A tryptophan in a surface loop is the most distinctive residue of this site on magnesium-dependent phosphatase-1 from Tuberaceae. The site is nearly all loops, mixing aromatic side chains with arginines and acidic residues. All structures and binding outcomes here were computed, and none was measured in an assay.

Target sequence: MDPPKTLTDTHPLPKLIIFDLDFTLWPYWIDTHAIPPLRLPPPPPPPPPPPSSPLPTLLDATNTPLPLYPATLPLLAHLASASGVRLAVASRTHTPALALQALDLYNVRQYFDYLEIYPGSKTRHMHRLREKSGVEFRDMLFFDDERRNRDVCGLGVWFVLVGERGVGGGLFDRGVRGWRGGVGVAGAEEGKEVVEVVEVGLI

Starting antibody Fv: VH: QVQLVESGAEVKKPGSSVKVSCKASGGIFSFPGISWVRQAPGRGLEWMGRFGPRLGAANYAQNFPGRVTITADKSTSTVYMELRSLTSDDTAVYYCARVKFGKAMDVWGQGTMVTVSS VL: AIRMTQSPSTLSASVGDRVTITCRASQTLYNFLAWYQQKPGKAPKLLIYDADFLLSGVPSRFSGSGSGTEFTLTISSLQPDDFATYYCQQSYSYPSVTFGQGTRLEIK

Backbone model:
Amino acid sequence: MDPPKTLTDTHPLPKLIIFDLDFTLWPYWIDTHAIPPLRLPPPPPPPPPPPSSPLPTLLDATNTPLPLYPATLPLLAHLASASGVRLAVASRTHTPALALQALDLYNVRQYFDYLEIYPGSKTRHMHRLREKSGVEFRDMLFFDDERRNRDVCGLGVWFVLVGERGVGGGLFDRGVRGWRGGVGVAGAEEGKEVVEVVEVGLI
Amino acid sequence: QVQLVESGAEVKKPGSSVKVSCKASGGIFSFPGISWVRQAPGRGLEWMGRFGPRLGAANYAQNFPGRVTITADKSTSTVYMELRSLTSDDTAVYYCARVKFGKAMDVWGQGTMVTVSS
Amino acid sequence: AIRMTQSPSTLSASVGDRVTITCRASQTLYNFLAWYQQKPGKAPKLLIYDADFLLSGVPSRFSGSGSGTEFTLTISSLQPDDFATYYCQQSYSYPSVTFGQGTRLEIK
Repeated sequence: MDPPKTLTDTHPLPKLIIFDLDFTLWPYWIDTHAIPPLRLPPPPPPPPPPPSSPLPTLLDATNTPLPLYPATLPLLAHLASASGVRLAVASRTHTPALALQALDLYNVRQYFDYLEIYPGSKTRHMHRLREKSGVEFRDMLFFDDERRNRDVCGLGVWFVLVGERGVGGGLFDRGVRGWRGGVGVAGAEEGKEVVEVVEVGLI
Repeated sequence: QVQLVESGAEVKKPGSSVKVSCKASGGIFSFPGISWVRQAPGRGLEWMGRFGPRLGAANYAQNFPGRVTITADKSTSTVYMELRSLTSDDTAVYYCARVKFGKAMDVWGQGTMVTVSS
Repeated sequence: AIRMTQSPSTLSASVGDRVTITCRASQTLYNFLAWYQQKPGKAPKLLIYDADFLLSGVPSRFSGSGSGTEFTLTISSLQPDDFATYYCQQSYSYPSVTFGQGTRLEIK
């Protein structure tokens, strides 16, 4: 998968890129849909599958597959390779330990510089991320599937609404371009079935 | 706008089963979840279970041990709730509802009356 | 399982009154609580989720507050359309969902 164009175009990037987990990186609620313990699926028999093999998937205690969204792993890999960009998780899940276990088993935990995983308003998560990272709110870009979490825009954090397809390179580029322009993508997002970039510079 | 349309009212005998359908305009498999909730006449709301369309898995309330099965048919965008071993205490309106923000139920079906009588 | 208790069970009020309905949980929900309105013969309607987040299209006279174990639904100036039964719902306890027993709001 090609890198997001905003990673290679030599224009500014946000200093901290923040992701929700549920319905952002993976298409489920970890605290609701998954029955612990989580496991890796058995390794495939030799010969190994082709490099374009199925997406990373876990199993829960009932053998329910728990996949990532298709673009999650390639996007995180590209972001982790980019200079001047740090990554974080901000999640409100009721099961923080289970979410951390999933990140470990997917082998994606190492991509994140910060993990803020606990119940409550995401404004609390953003305050803690500012404290830990030293990145100002206006240099944070936050991807989340729930409109209620745009209350972080009151702090100056840039919010990107994630749609039904989860994260992806196109969404990431739209988010970065919105952040660069200092305005949200207004009107066009409200009536469409596509993922919207919503940022409100509160006065 | 999303609509949920349920199957029609049913009259059942004790000991039988009922299967109620719930069809979503615009497809069901984009939903984070679908819950089934029932309400006996003059009574409160009782959660029965939840289906995760993306994973194809369900969770059930403990007060219906072994009696409820929630399934889906992707080709028709329909979720089904089957309640077995009916008694007169199962007479109720059965709702399907989309589960989304805050794990709350933001879109509801019109309800399906199930009457269990001898 | 989390027990949800609403008070009062029935409330009589007049148009224009300020009305408060309370929901109490047997353990902390943090802010994972929803409020519903139901009129006779109709499906419930979601008003508020995450304790205080008002859905688009719900009149601004409705508000929610609280966290932890005690939550309130407030109607600042009661209108004729507001006479209904109100339910709270917890969405914190995996995997279960629990509703309060309901509060019937009647015209005085």

Numbering runs sequentially along each chain. Binder residues are marked VH or VL, and unmarked residues, such as that tryptophan, W29, are the target's. Each step began from the baseline, the best design up to that point.

## Step 1: VH 100, VL 92

In VH K100->Q + VL Y92->K, the original lysine had grazed W29 and E146, while the tyrosine had packed against H94 and hydrogen-bonded to it through its own backbone. Together, the swaps compromised predicted affinity. No reliable pose emerged, and neither swap could be blamed alone.

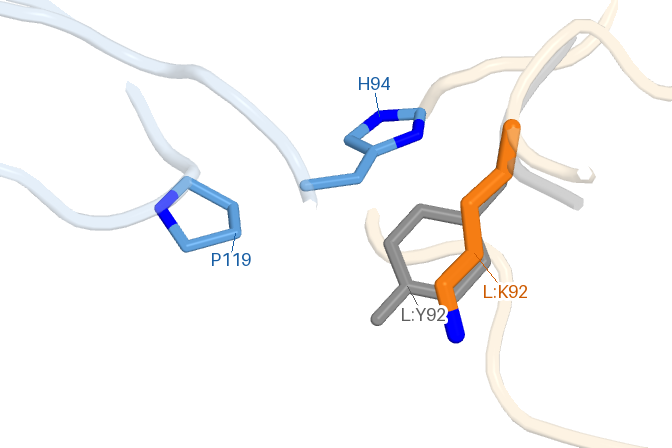
VL Y92->K near H94 and P119, with the old side chain gray, the new one orange and target residues blue. In every panel, a dashed line is a polar contact in that particular model; the discussion ignores those that don't recur across predictions.

## Step 2: VL 94

VL Y94->F removed the hydroxyl from a tyrosine that lay against D31, T32 and I35 and hydrogen-bonded to the A34 backbone. The variant seemed, by prediction, to bind less strongly than the baseline. Its pose was uncertain, but that hydrogen bond may have mattered in the starting design.

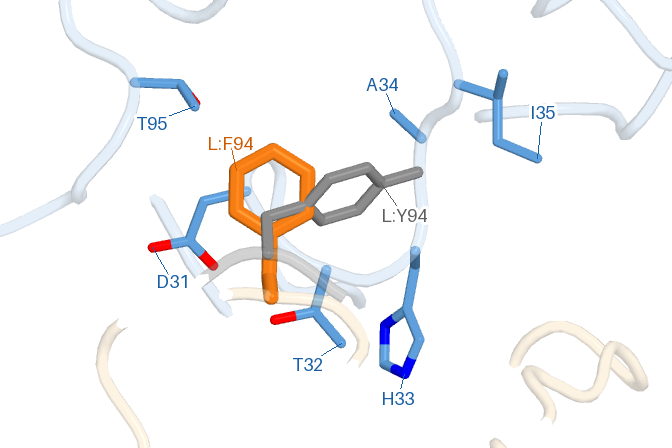
VL Y94->F beside the target loop from D31 to I35.

## Step 3: VH 100, VL 31

VH K100->Q + VL N31->D changed the lysine near W29 and E146 and an asparagine hydrogen-bonded to R92. The pair favored predicted binding and became the baseline.

VL D31 formed a salt bridge with R92, while VH Q100 only brushed W29. Elsewhere, VH K103 gained contact with T32 and VL F32 lost it with R92. Pairing a carboxylate with arginine plausibly helped, though neither swap was tested alone.

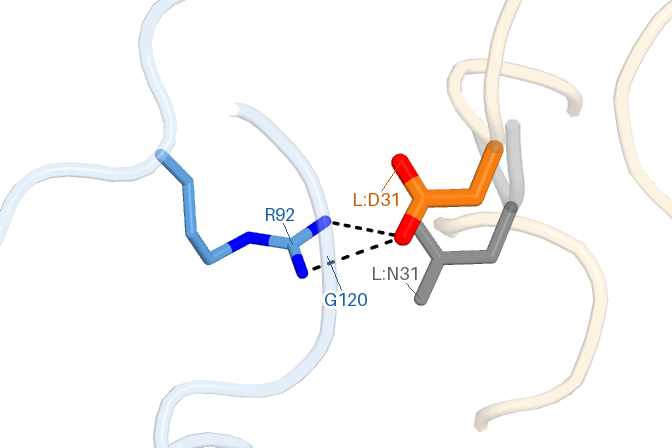
VL N31->D with R92 and G120.

## Step 4: VH 30, VH 102

VH S30->G + VH G102->P replaced a serine resting on E164 and a glycine whose backbone hydrogen-bonded to E146. Relative to the baseline, they made the modelled interaction far weaker. The complex had no dependable pose. Proline lacks an amide hydrogen and restricts the backbone, so it may have disrupted that bond, although the serine's loss could also have contributed.

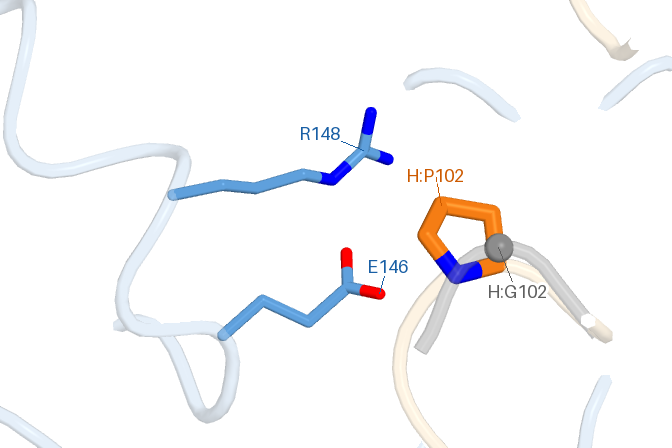
VH G102->P with E146 and R148.

## Step 5: VH 102, VL 53

VH G102->S + VL F53->M altered the same E146-bonded glycine and a ring lying against R148. With both, the complex was expected to be far less stable. No pose could be trusted. Perhaps the VH loop had no room for a side chain there, or methionine suited arginine's flat guanidinium less well than a ring did.

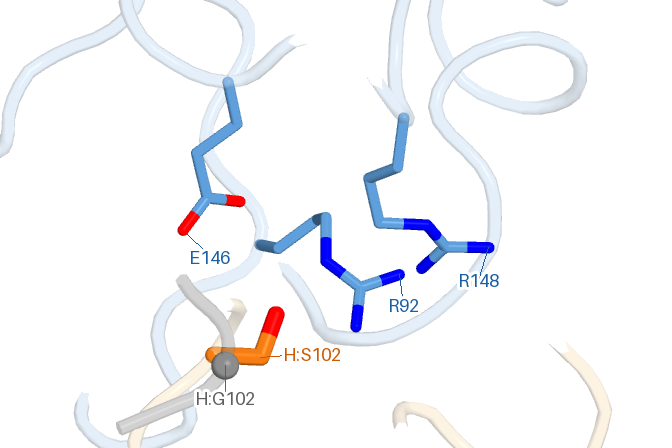
VH G102->S among R92, E146 and R148.

## Step 6: VH 101

VH F101->K replaced a phenylalanine pressed against E146. Carrying it, the binder formed a stronger predicted interaction, and the swap was kept. The lysine barely reached E146 and made no salt bridge, so contacts alone did not explain the gain. A positive charge may simply have suited these acidic surroundings better than an aromatic ring.

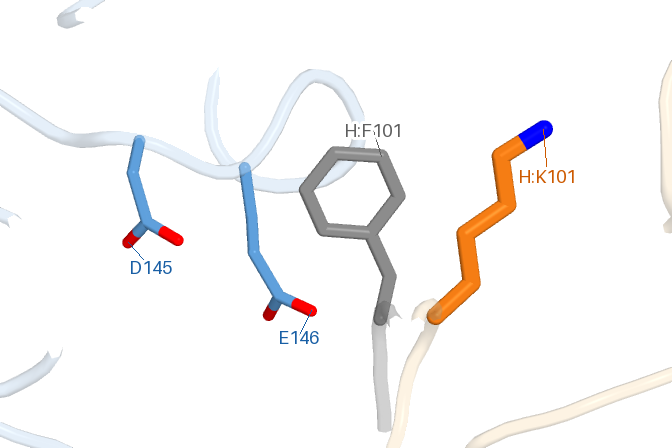
VH F101->K beside D145 and E146.

## Step 7: VH 101, VL 94

VH K101->Y + VL Y94->F exchanged the lysine skimming E146 and the tyrosine that by then touched T32, H33 and I35. Introduced together, they lowered computed affinity.

VH Y101 lay against E146 and hydrogen-bonded to the D145 backbone, VL F94 touched D31, T32 and I35, and VH R54 reached F23. Added contacts thus did not guarantee a better design. Losing the positive charge possibly outweighed them, though the VL swap confounded that reading.

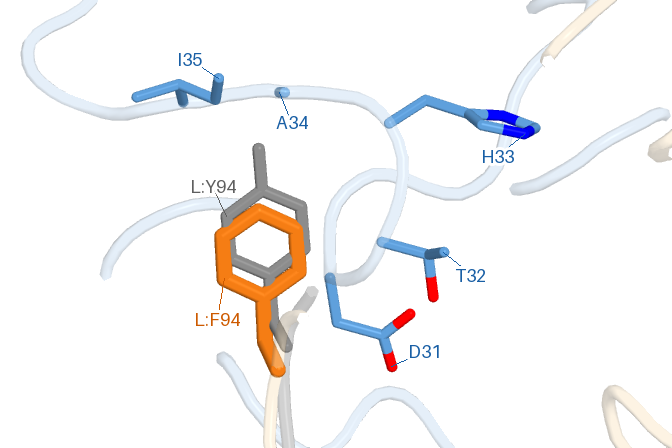
VL Y94->F alongside D31, T32, H33, A34 and I35.

## Step 8: VH 30

VH S30->V replaced a serine that, in this baseline, both touched and hydrogen-bonded to E164. The modelled variant appeared to bind far less strongly. It had no convincing pose, but valine, like glycine earlier, lacked the hydroxyl that probably engaged the glutamate.

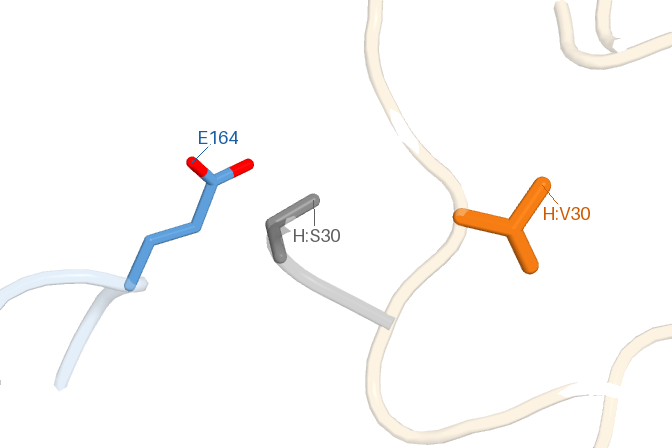
VH S30->V near E164, laid onto the earlier design's pose.

## Step 9: VL 31, VL 94

VL D31->R + VL Y94->W reversed the charge paired with R92 and enlarged the ring against T32, H33 and I35. These swaps strongly disfavored predicted binding. The pose was unresolved, leaving repulsion between arginines and crowding by tryptophan as possible causes.

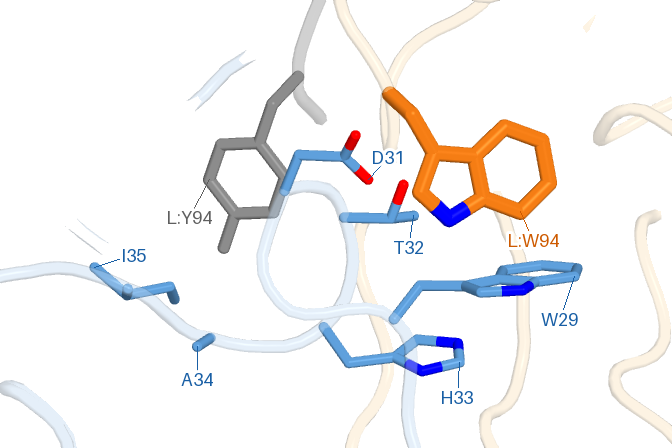
VL Y94->W near W29 and D31 to I35, laid onto the earlier design's pose.

## Step 10: VL 31

VL D31->E lengthened the acid bridging to R92 by one methylene. Compared with the baseline, it made the computed interaction far weaker. No reliable pose remained. Because the charge was unchanged, reach and geometry probably mattered: aspartate, like the original asparagine, holds its polar group closer to the backbone.

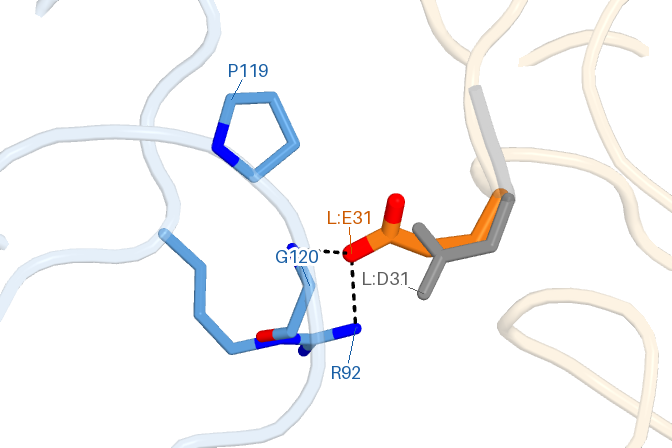
VL D31->E with R92, P119 and G120.

## Step 11: VH 103

VH K103->N replaced a lysine that lay on W29, formed a salt bridge with target D31 and hydrogen-bonded to T32. With asparagine there, the complex was predicted to be much less stable. Its pose was uncertain. Lysine offers a hydrocarbon stem to a ring and a charged tip to an acid, and a short neutral amide probably served neither role.

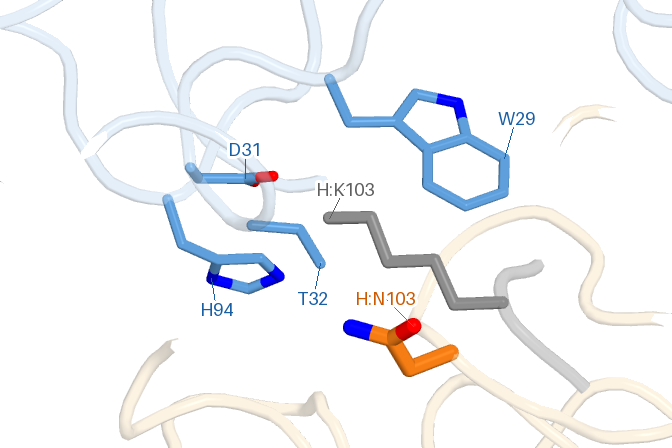
VH K103->N with W29, D31, T32 and H94.

## Step 12: VH 103 again

VH K103->G removed altogether the side chain contacting W29, D31 and T32. The resulting binder formed a far weaker predicted interaction than the baseline. Again no dependable pose emerged, suggesting that the lysine's absence, more than any peculiarity of asparagine, was the problem.

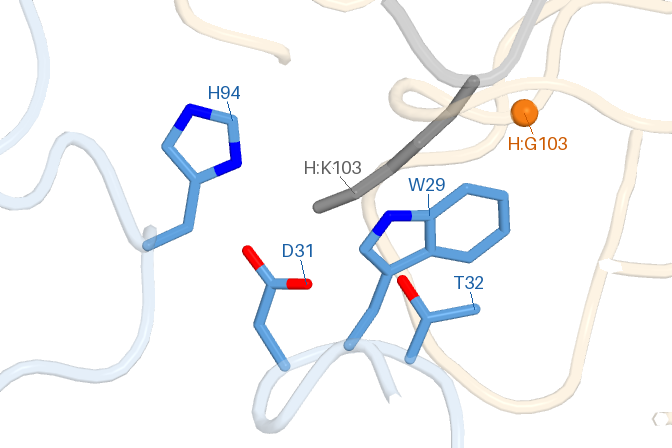
VH K103->G with W29, D31, T32 and H94.

## Step 13: VL 92, VL 94

VL Y92->L + VL Y94->F changed one tyrosine against H94 and another against T32, H33 and I35. The pair improved predicted affinity and was carried forward.

VL L92 retained both the packing and the backbone hydrogen bond to H94, so neither required a ring, and VL F94 rested on I35. Since VL Y94->F had fared worse earlier, leucine may have supplied the gain, or the changed background may have accommodated phenylalanine. The contacts did not settle it.

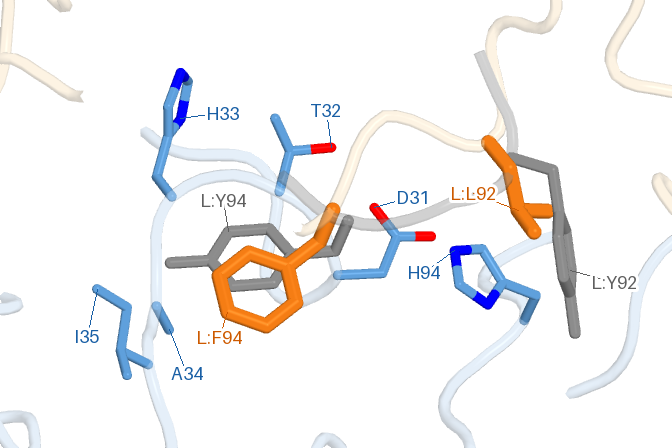
VL Y92->L + VL Y94->F with H94 and the loop from D31 to I35.

## Step 14: VL 91

VL S91->T added a methyl group to a residue with no persistent target contact. The variant seemed to bind more strongly in the prediction and became the baseline. Threonine made no lasting contact either, and a backbone hydrogen bond from VH P32 to H33 disappeared. The contacts left the gain unexplained, although an indirect effect on loop shape was possible.

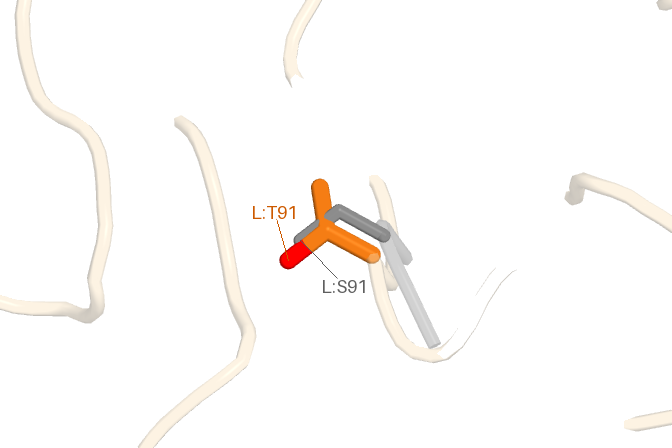
VL S91->T, with no target residue close enough to draw.

## Step 15: VH 32, VL 30

VH P32->S + VL Y30->V replaced a proline against F23 and W29 and a tyrosine against H94 and P119. The combination heavily disfavored modelled binding.

Serine kept both neighbors, but valine kept only P119. VL Y49 gained a hydrogen bond to E146, VL D52 gained a salt bridge with R148, and VL D50 no longer sat near the like-charged E146. However, VH R50 lost T32 and VL F32 lost R92. Poorer packing or a looser VH loop may have outweighed the polar gains.

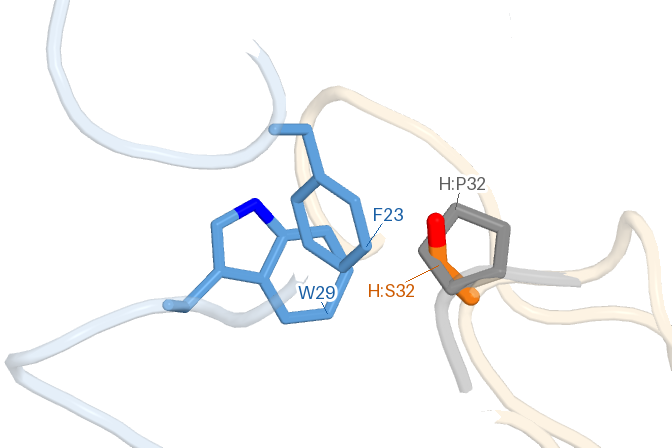
VH P32->S with F23 and W29.

## Step 16: VH 103, VL 93

VH K103->N + VL S93->R replaced the lysine engaging W29, D31 and T32 and a serine grazing T32. Relative to the baseline, the predicted interaction became far weaker. There was no trustworthy pose, and a positive charge elsewhere apparently could not stand in for the lysine.

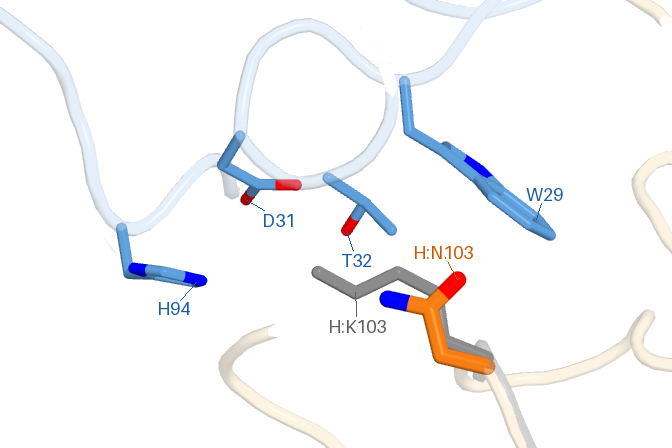
VH K103->N near W29, D31, T32 and H94, laid onto the earlier design's pose.

## Step 17: VH 32, VL 31

VH P32->L + VL D31->E changed the proline on F23 and W29 and the aspartate paired with R92. With these swaps, the complex was expected to be far less stable. Its pose was unresolved, and because glutamate alone had already been costly, leucine's effect remained unknown.

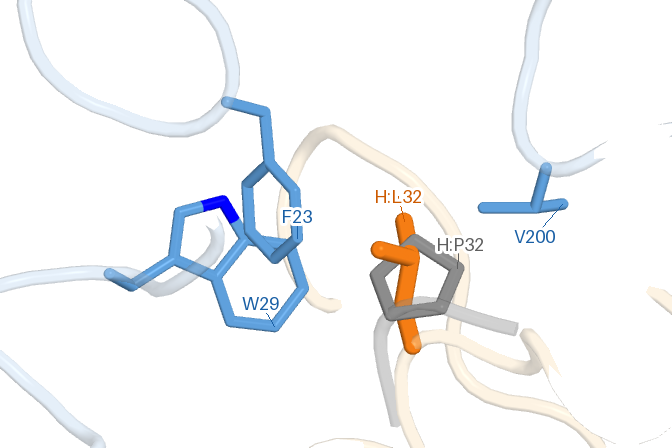
VH P32->L with F23, W29 and V200.

## What the predictions favored

The best design came from step 14 and was predicted to bind far better than the start. It carried VH K100->Q + VH F101->K + VL N31->D + VL S91->T + VL Y92->L + VL Y94->F.

Final sequence: VH: QVQLVESGAEVKKPGSSVKVSCKASGGIFSFPGISWVRQAPGRGLEWMGRFGPRLGAANYAQNFPGRVTITADKSTSTVYMELRSLTSDDTAVYYCARVQKGKAMDVWGQGTMVTVSS VL: AIRMTQSPSTLSASVGDRVTITCRASQTLYDFLAWYQQKPGKAPKLLIYDADFLLSGVPSRFSGSGSGTEFTLTISSLQPDDFATYYCQQTLSFPSVTFGQGTRLEIK

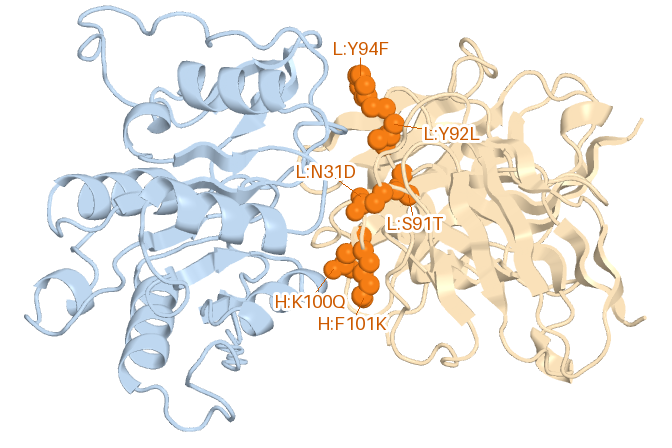
The final complex, with the target pale blue, the binder pale orange and side chains changed from the start as orange spheres.

The predictions favored precisely placed polar groups: lysine at VH 103 for W29, D31 and T32, aspartate at VL 31 for R92, and serine at VH 30 near E164. Single swaps also supported lysine at VH 101 and threonine at VL 91, despite little or no direct contact. Leucine at VL 92 against H94 and phenylalanine at VL 94, finally against T32, I35 and P36, were supported only as a pair.

VH P32, VH G102, VL Y30 and VL F53 seemed worth keeping, though each was changed only alongside another swap. Untested residues carried the rest, including VH V99 on W29, VH R54 and VH L55 around P27 and Y28, VL F32 on R92, H94 and P119, and VL D50 bridging R92 and R148.

The clearest things to avoid were shortening VH K103 to a neutral residue, putting valine at VH 30, and lengthening VL D31, even with its charge preserved.